# Tuning a minibinder against a Variovorax blue light sensor protein

The target, a blue light sensor protein from Variovorax, possibly one domain of it: MLVRLIYTSRAPSPHPNDLSNILHTSRTMNPRFGITGALCFLDGAYMQYLEGEEPEVRALYAAIERDERHQSPRLLELTRIQVRFFPAWSMALLKWDERLETIFQGFATGQALDLYETPEQEAAVTFRALARTPNWRAA

The starting design, a 64-residue minibinder: SISRAQFLTLFTIALEAYRNGASDEEIKAALRSEPYLISKLARVSGLTVDQAEEKMIKAVKDYD

A model of the two together, with the target as the first chain:
């Protein structure tokens, strides 16, 4: 059964090696189990999509829960899928520049919310929508 | 409250549609494909959904 798992975890002060190590594990171990996905870092949080056969995806997430590089991982979604969003491993090109910050503040002055503290249902909606945008590059 | 990731999702939907030549009405339809997010943006901004969509379209055109 092909599934997609979405999770988020805290990364308020990531070490330079943490992102590289997560990506390295994803690229070296996940292809052996038929797992692909995407990794994003934004707003002090990691966000990852994992796609593959359900037993393999669940085993990988259990390993992530034991990984000290991920603080307080939150499972947001595990669902059956017909087609992968990420047939190859991808990384987000999420650039939050000064122009975008100015636009954002024009909508939501003083109303910013930490991504990790977003309620689980809202976060899941956000991450499903974000996966379909053109913000991704094959890693 | 709204996260930067939630805002970026909507902004990217609108920007991509705009860059592909979508009309204002087509951009609004694209934004409404995420009805939870666009409604949340409107609520946080003190706007109706239509007003939030119009403001987003203007912001995207000015950004690009």
């Amino acid at each position: 059964m092909l599934v997609r798992l979405i999770y988020t975890s805290r990364a308020p002060s990531p070490h330079p090696n943490d992102l590289s190590n997560i990506l390295h594990t994803s690229r070296t171990m996940n292809p052996r189990f038929g797992i692909t996905g995407a990794l994003c870092f934004l707003d002090g949080a990691y966000m990852q999509y994992l796609e593959g056969e359900e037993p393999e995806v669940r085993a990988l997430y259990a390993a992530i829960e034991r990984d000290e590089r991920h603080q307080s991982p939150r499972l947001l979604e595990l669902t059956r899928i017909q087609v992968r969003f990420f047939p190859a491993w991808s990384m987000a090109l999420l650039k939050w520049d000064e122009r975008l910050e100015t636009i954002f503040q024009g909508f939501a002055t003083g109303q910013a919310l930490d991504l990790y503290e977003t309620p689980e249902q809202e976060a899941a909606v956000t991450f499903r929508a974000l996966a379909r945008t053109p913000n991704w590059r094959a890693a | 409250s709204i996260s930067r990731a939630q805002f970026l999702t909507l902004f990217t939907i609108a920007l991509e549609a705009y860059r592909n030549g979508a009309s204002d009405e087509e951009i609004k339809a694209a934004l409404r494909s995420e009805p939870y997010l666009i409604s949340k943006l409107a609520r946080v901004s003190g706007l109706t959904v239509d007003q939030a969509e119009e403001k987003m379209i203007k912001a995207v055109k000015d950004y690009d």

The site is largely helical. One stretch of the target presents Leu100, Ile103, Phe104 and Phe107, and another Glu122, Thr126, Ala129, Leu130 and Arg132, with strand residues Leu42 and Leu94 and loop residues Trp96 and Leu113 nearby. The binder lays its first helix across this surface, flanked by contacts from its third and fourth.

All structures and binding effects here are computed, and none is measured. Each mutant is built on, and compared with, the best design so far, the incumbent.

## 1. Position 7 to alanine

The grip of the p.Phe7Ala mutant on the target is predicted to loosen sharply. In the binder's first helix, Phe7 lies against target Trp96, Ile103, Phe104 and Phe107, whereas alanine reaches only Phe104. The binder shifts, and although its Leu8 and Phe11 find new contacts, hydrogen bonds to target Leu113 and Thr126 go. A methyl group presumably cannot fill the ring's place. The starting design stays.

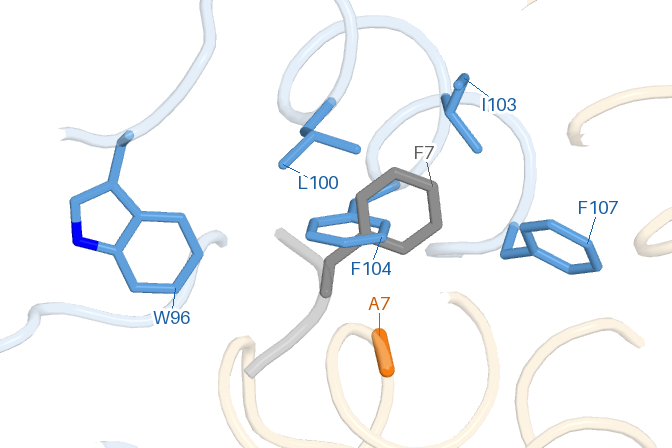
The p.Phe7Ala swap among target Trp96, Ile103, Phe104 and Phe107, with the old side chain gray, the new one orange and target residues blue. These views use one predicted model apiece and draw its polar contacts as dashes; the text counts only contacts that most of the models share.

## 2. Positions 5, 9 and 55

Were the binder to take on p.Ala5Ile, p.Thr9Val and p.Lys55Gln, the predicted result would be better binding. In the first helix, Ala5 touches only target Leu115, while isoleucine also reaches Leu94 and Thr126. Valine keeps threonine's contacts with target Ala129 and Leu130, trading a hydroxyl for a methyl that should suit those nonpolar neighbors. In the fourth helix, glutamine retains lysine's hydrogen bond to the target's Gly106 backbone and its contact with Phe107.

Fuller hydrophobic packing is a plausible explanation, but no single swap can take the credit. All three enter the new incumbent.

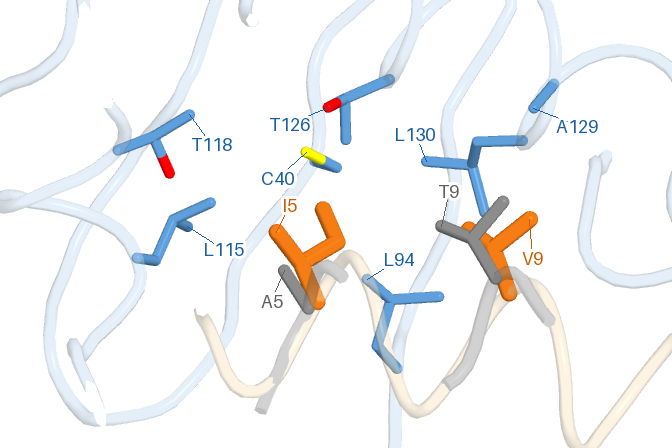
The p.Ala5Ile and p.Thr9Val swaps beside target Leu94, Leu115, Thr126, Ala129 and Leu130.

## 3. Position 41 to methionine

Per the model, p.Leu41Met probably leaves recognition of the target intact. Either side chain, projecting from the third helix, rests against target Phe107, so a flexible hydrophobe of similar size seems an adequate substitute. With no clear gain, the incumbent keeps leucine.

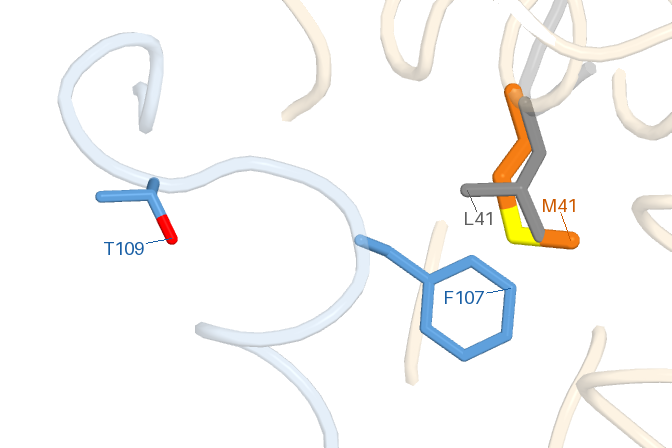
The p.Leu41Met swap near target Phe107 and Thr109.

## 4. Position 9 to phenylalanine

Given p.Val9Phe, predicted binding drops steeply. The ring meets the same target residues as valine, Ala129 and Leu130, so the contacts alone do not explain the loss. My inference is that the first helix sits too close to the target here to house it comfortably. Valine stays.

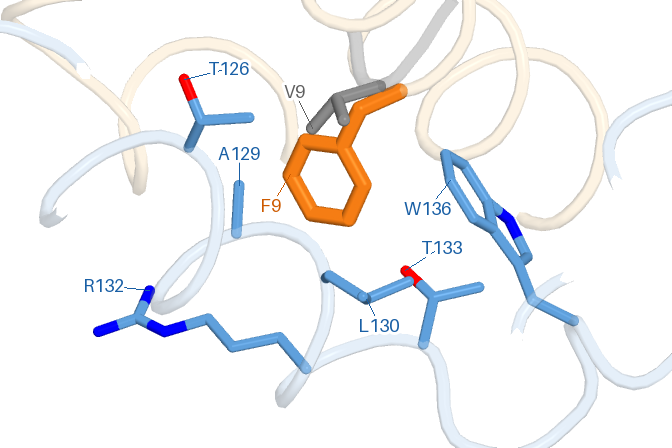
The p.Val9Phe swap facing target Thr126, Ala129, Leu130 and Thr133.

## 5. Position 3 to glutamate

Applied to this binder, p.Ser3Glu is predicted to be detrimental. Ser3, in the loop leading into the first helix, touches target Leu113, while glutamate lies against Phe104 instead. That puts a carboxylate beside an aromatic face with no new salt bridge, which may cost more in desolvation than it returns. The swap is dropped.

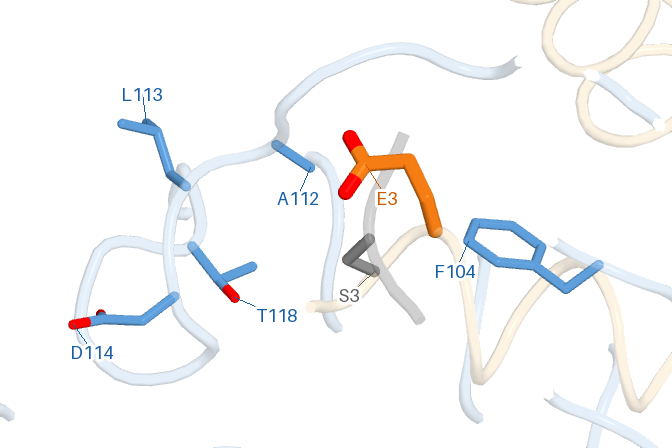
The p.Ser3Glu swap near target Phe104, Leu113 and Asp114.

## 6. Position 55 to glutamate

The modelled grip of the p.Gln55Glu mutant neither tightens nor loosens appreciably. Glutamate still touches target Phe107 but loses the hydrogen bond to the Gly106 backbone, as expected if that bond needs a side-chain donor. Binder Met56 also leaves Phe107, while binder Ile2 gains a backbone hydrogen bond with target Gln111. Such changes may offset one another. The incumbent retains glutamine.

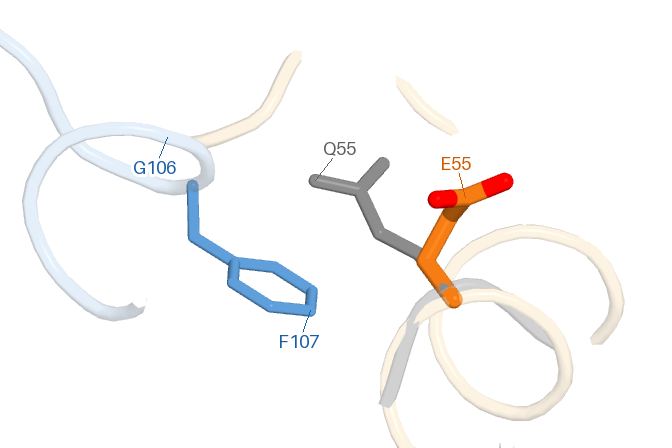
The p.Gln55Glu swap beside target Gly106 and Phe107.

## 7. Position 8 to isoleucine

With p.Leu8Ile, the expected result is an improvement in binding. Leu8, in the first helix, contacts target Leu94 and Trp96. Isoleucine keeps both and adds Leu42, though binder Tyr63 loses touch with target Ile103. The side chains are isomers, so the gain probably comes from shape, with the earlier branch point fitting better against the target's strands. This mutant becomes the incumbent.

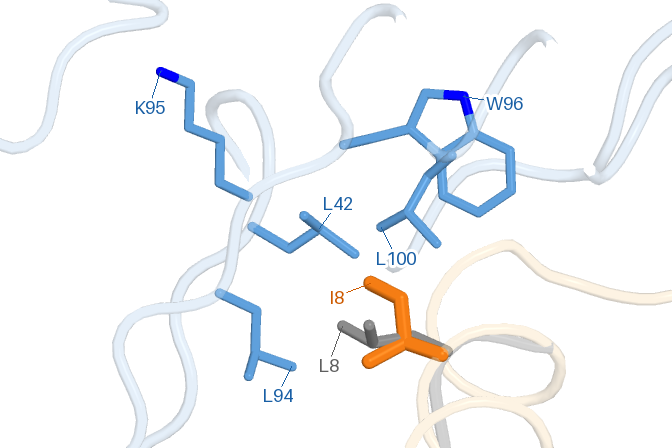
The p.Leu8Ile swap against target Leu42, Leu94 and Trp96.

## 8. Position 11 to leucine

The model suggests that p.Phe11Leu impairs recognition of the target. From the first helix, Phe11 covers target Leu100 and Ile103, whereas leucine only grazes Leu100. Binder Ile5 and Ile8 also lose their contacts with target Thr126 and Leu42, respectively. Being hydrophobic is apparently not enough here without the ring's reach, and phenylalanine stays.

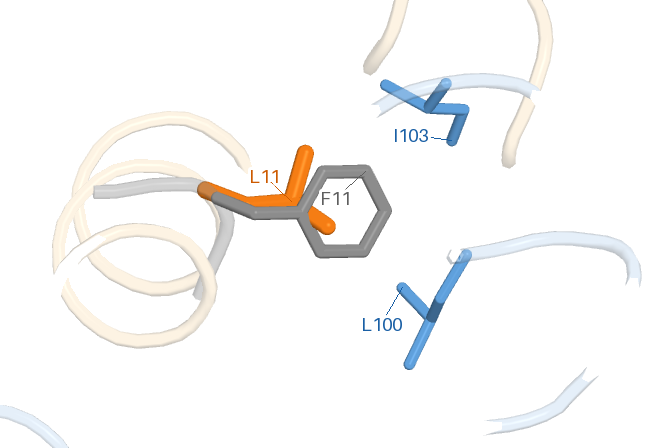
The p.Phe11Leu swap beside target Leu100 and Ile103.

## 9. Positions 33, 52 and 54

Given p.Ser33Lys, p.Ala52Met and p.Glu54Lys, computed binding stays about level. In the second helix, Ser33 hydrogen-bonds to target Arg132, while lysine simply leans on it. In the fourth, methionine makes a proper contact with target Phe107, which alanine only brushes, and position 54 has no lasting contact either way. The swaps could be individually neutral or could cancel. None is kept.

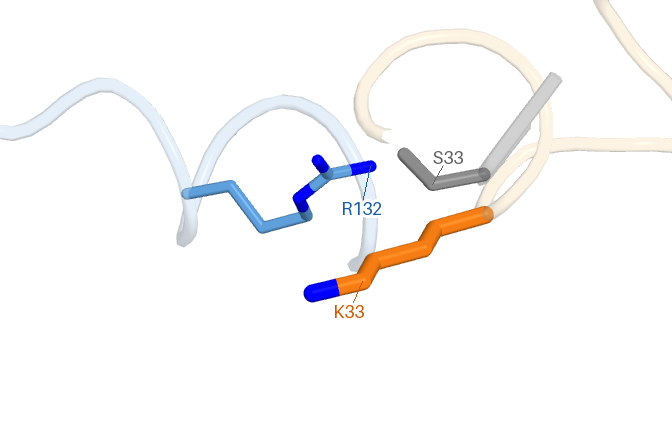
The p.Ser33Lys swap beside target Arg132.

## 10. Position 33 to lysine

On its own, p.Ser33Lys is predicted to be neutral for binding. Serine's hydrogen bond to target Arg132 gives way to one from the lysine's backbone. This side chain seems to matter little, even with a positive charge near the arginine, perhaps because lysine can turn toward solvent. The incumbent is unchanged.

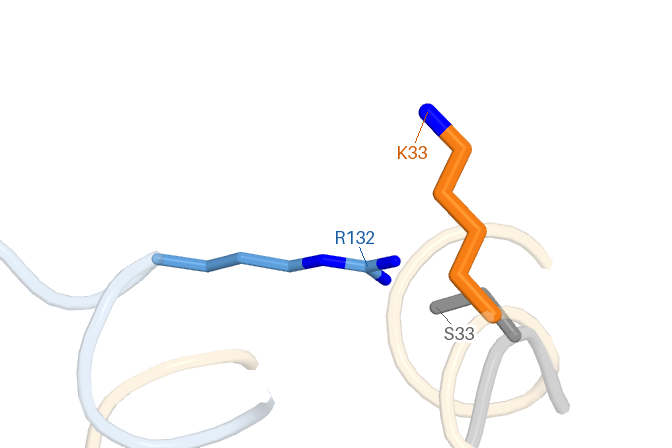
The lone p.Ser33Lys swap with target Arg132.

## 11. Position 7 to tyrosine

The p.Phe7Tyr mutant's grip is predicted to weaken greatly. The model cannot place this binder reliably, so there are no new contacts to read. Phenylalanine sits among target Trp96, Ile103, Phe104 and Phe107, where an added hydroxyl may lack both room and a partner. Together with the alanine result, this suggests a closely fitted nonpolar pocket. Phe7 stays.

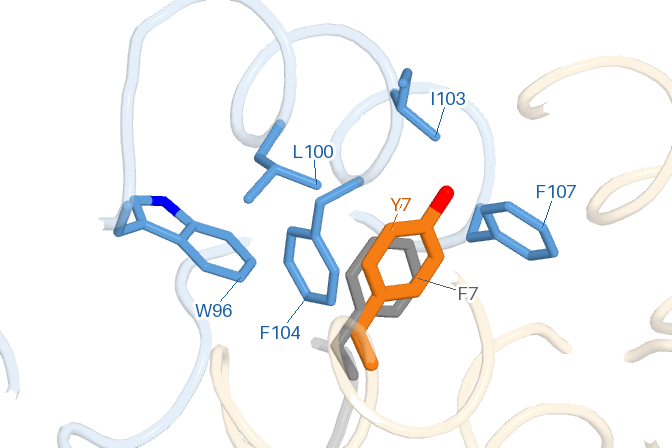
The p.Phe7Tyr swap, laid onto the earlier design's pose, among target Trp96, Ile103, Phe104 and Phe107.

## 12. Positions 4, 30 and 59

Were the binder to adopt p.Arg4Phe, p.Ala30Glu and p.Ala59Asp, the modelled result would be a large loss of binding. At the start of the first helix, Arg4 touches target Trp96, forms a salt bridge with Asp43 and makes a backbone hydrogen bond with Leu113. Phenylalanine spreads across target Leu42, Trp96, Leu100, Glu101, Phe104 and Leu113 but forfeits both polar links, and the binder's first three residues lose their hold on Leu113.

Position 30, in the second helix, has no persistent contact before or after, while Asp59, in the fourth, brings a charge against target Ile103 where alanine sat. Either that charge or the disturbed N terminus could be responsible. All three swaps are discarded.

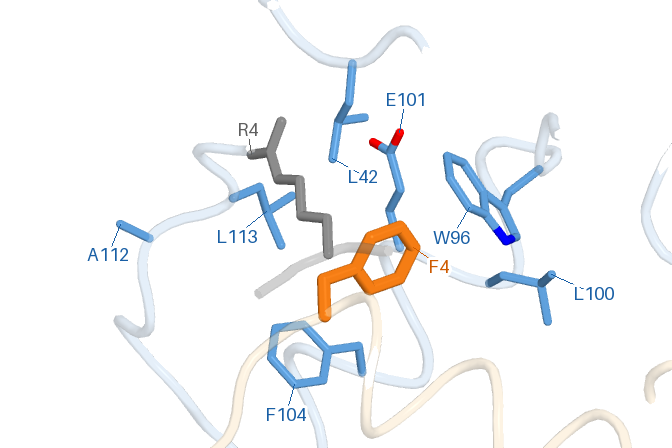
The p.Arg4Phe swap among target Leu42, Trp96, Glu101, Phe104 and Leu113.

## 13. Position 56 to glutamate

Per the model, p.Met56Glu probably impairs recognition severely. Met56, in the fourth helix, lies against target Phe107, and the mutant yields no trustworthy binding arrangement. A carboxylate is likely a poor partner for that ring, and it might also unsettle the binder's own packing. Methionine is retained.

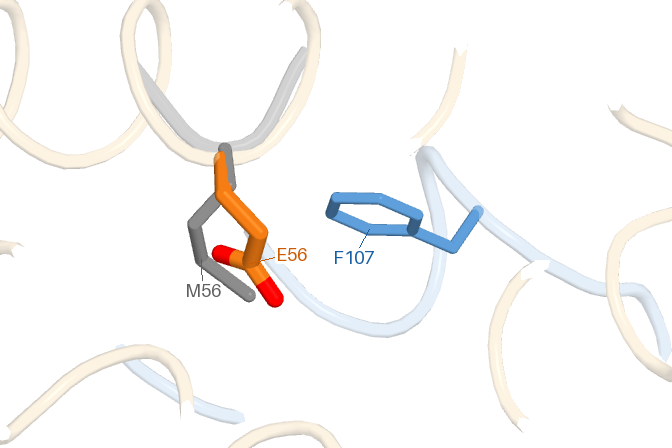
The p.Met56Glu swap, laid onto the earlier design's pose, beside target Phe107.

## 14. Position 9 to histidine

Predicted binding, given p.Val9His, falls a long way. Valine's contacts with target Ala129 and Leu130 give way to a complex too uncertain to interpret. Since both a polar and a nonpolar ring fare badly here, bulk is the simplest shared explanation. Valine remains.

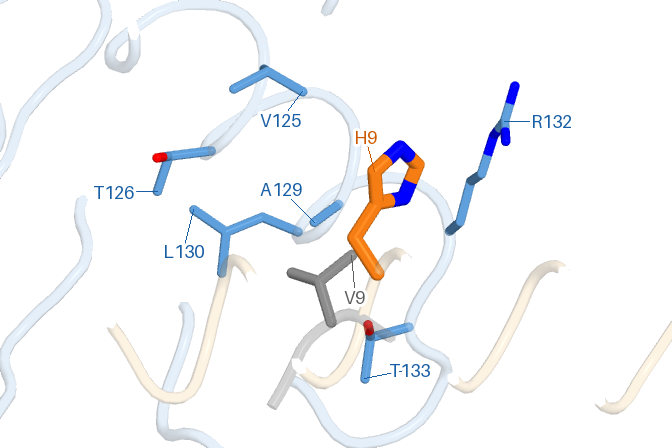
The p.Val9His swap near target Thr126, Ala129, Leu130 and Thr133.

## 15. Position 55 to glutamate, with Ile8

Applied to the present incumbent, p.Gln55Glu is predicted to be strongly detrimental. As before, glutamate keeps target Phe107 and loses the bond to Gly106. This time binder Ile8 also loses target Leu42, and binder Arg4 switches its salt bridge from target Asp43 to Glu101.

The same swap was about neutral with Leu8, so the missing hydrogen bond cannot be the whole story. It may disturb the fit that isoleucine brings, but the contacts do not settle this. Glutamine stays.

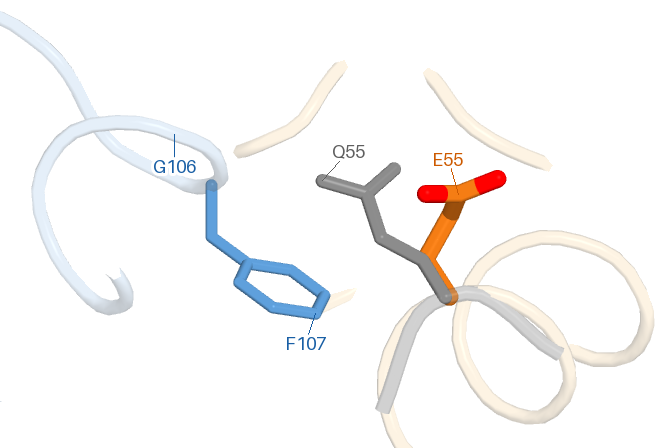
The p.Gln55Glu swap with target Gly106 and Phe107.

## 16. Positions 13, 16 and 52

With p.Ile13Val, p.Glu16Gln and p.Ala52Ser, the binder's grip is expected to loosen. In the first helix, valine gives up isoleucine's faint contact with target Thr133, and glutamine touches Pro134 as glutamate did. In the fourth, serine skims target Phe107 much like alanine. These small changes explain little, although binder Ile5 and Ile8 again lose target Thr126 and Leu42. The loss cannot be assigned to one swap, and the incumbent stands.

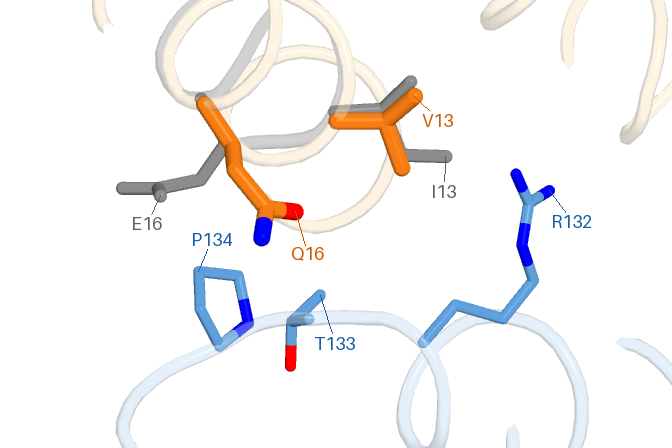
The p.Glu16Gln and p.Ile13Val swaps near target Arg132, Thr133 and Pro134.

## What the target wants

The best design carries p.Ala5Ile, p.Leu8Ile, p.Thr9Val and p.Lys55Gln. It is predicted to bind far better than the starting design, with a confidently modelled interface.

Its sequence: SISRIQFIVLFTIALEAYRNGASDEEIKAALRSEPYLISKLARVSGLTVDQAEEQMIKAVKDYD

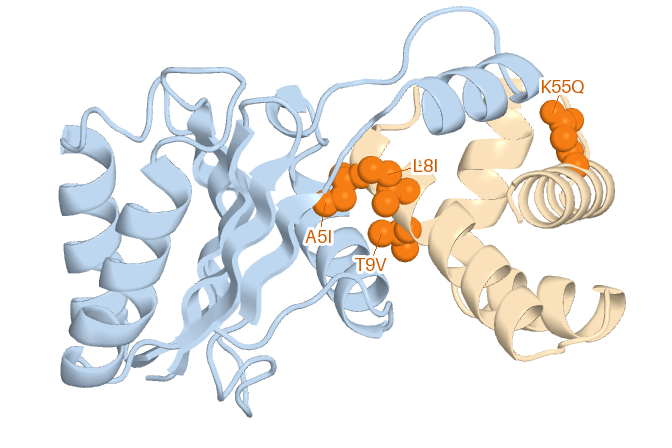
The whole final complex, with the target pale blue, the binder pale orange and side chains that differ from the start as orange spheres.

The predictions favor a closely fitted hydrophobic face on the binder's first helix. They prefer phenylalanine at 7 for the pocket around target Trp96 and Phe104, and at 11 to cover Leu100 and Ile103. Isoleucine at 8 reaches target Leu42, and position 9 suits a compact residue such as valine against Ala129 and Leu130. Ile5 adds packing, though its benefit is never isolated.

Around target Phe107, the favored design has methionine at 56, leucine or methionine at 41, and glutamine at 55, which bonds to the Gly106 backbone. At the rim, binder Arg4, Glu34 and Lys40 pair with target Asp43, Arg132 and Glu122, respectively, though none is tested alone. Position 33 tolerates serine or lysine.

The predictions argue against shrinking the rings at 7 or 11, adding a hydroxyl at 7, placing a ring at 9, and putting glutamate at 3, at 56 or, alongside Ile8, at 55.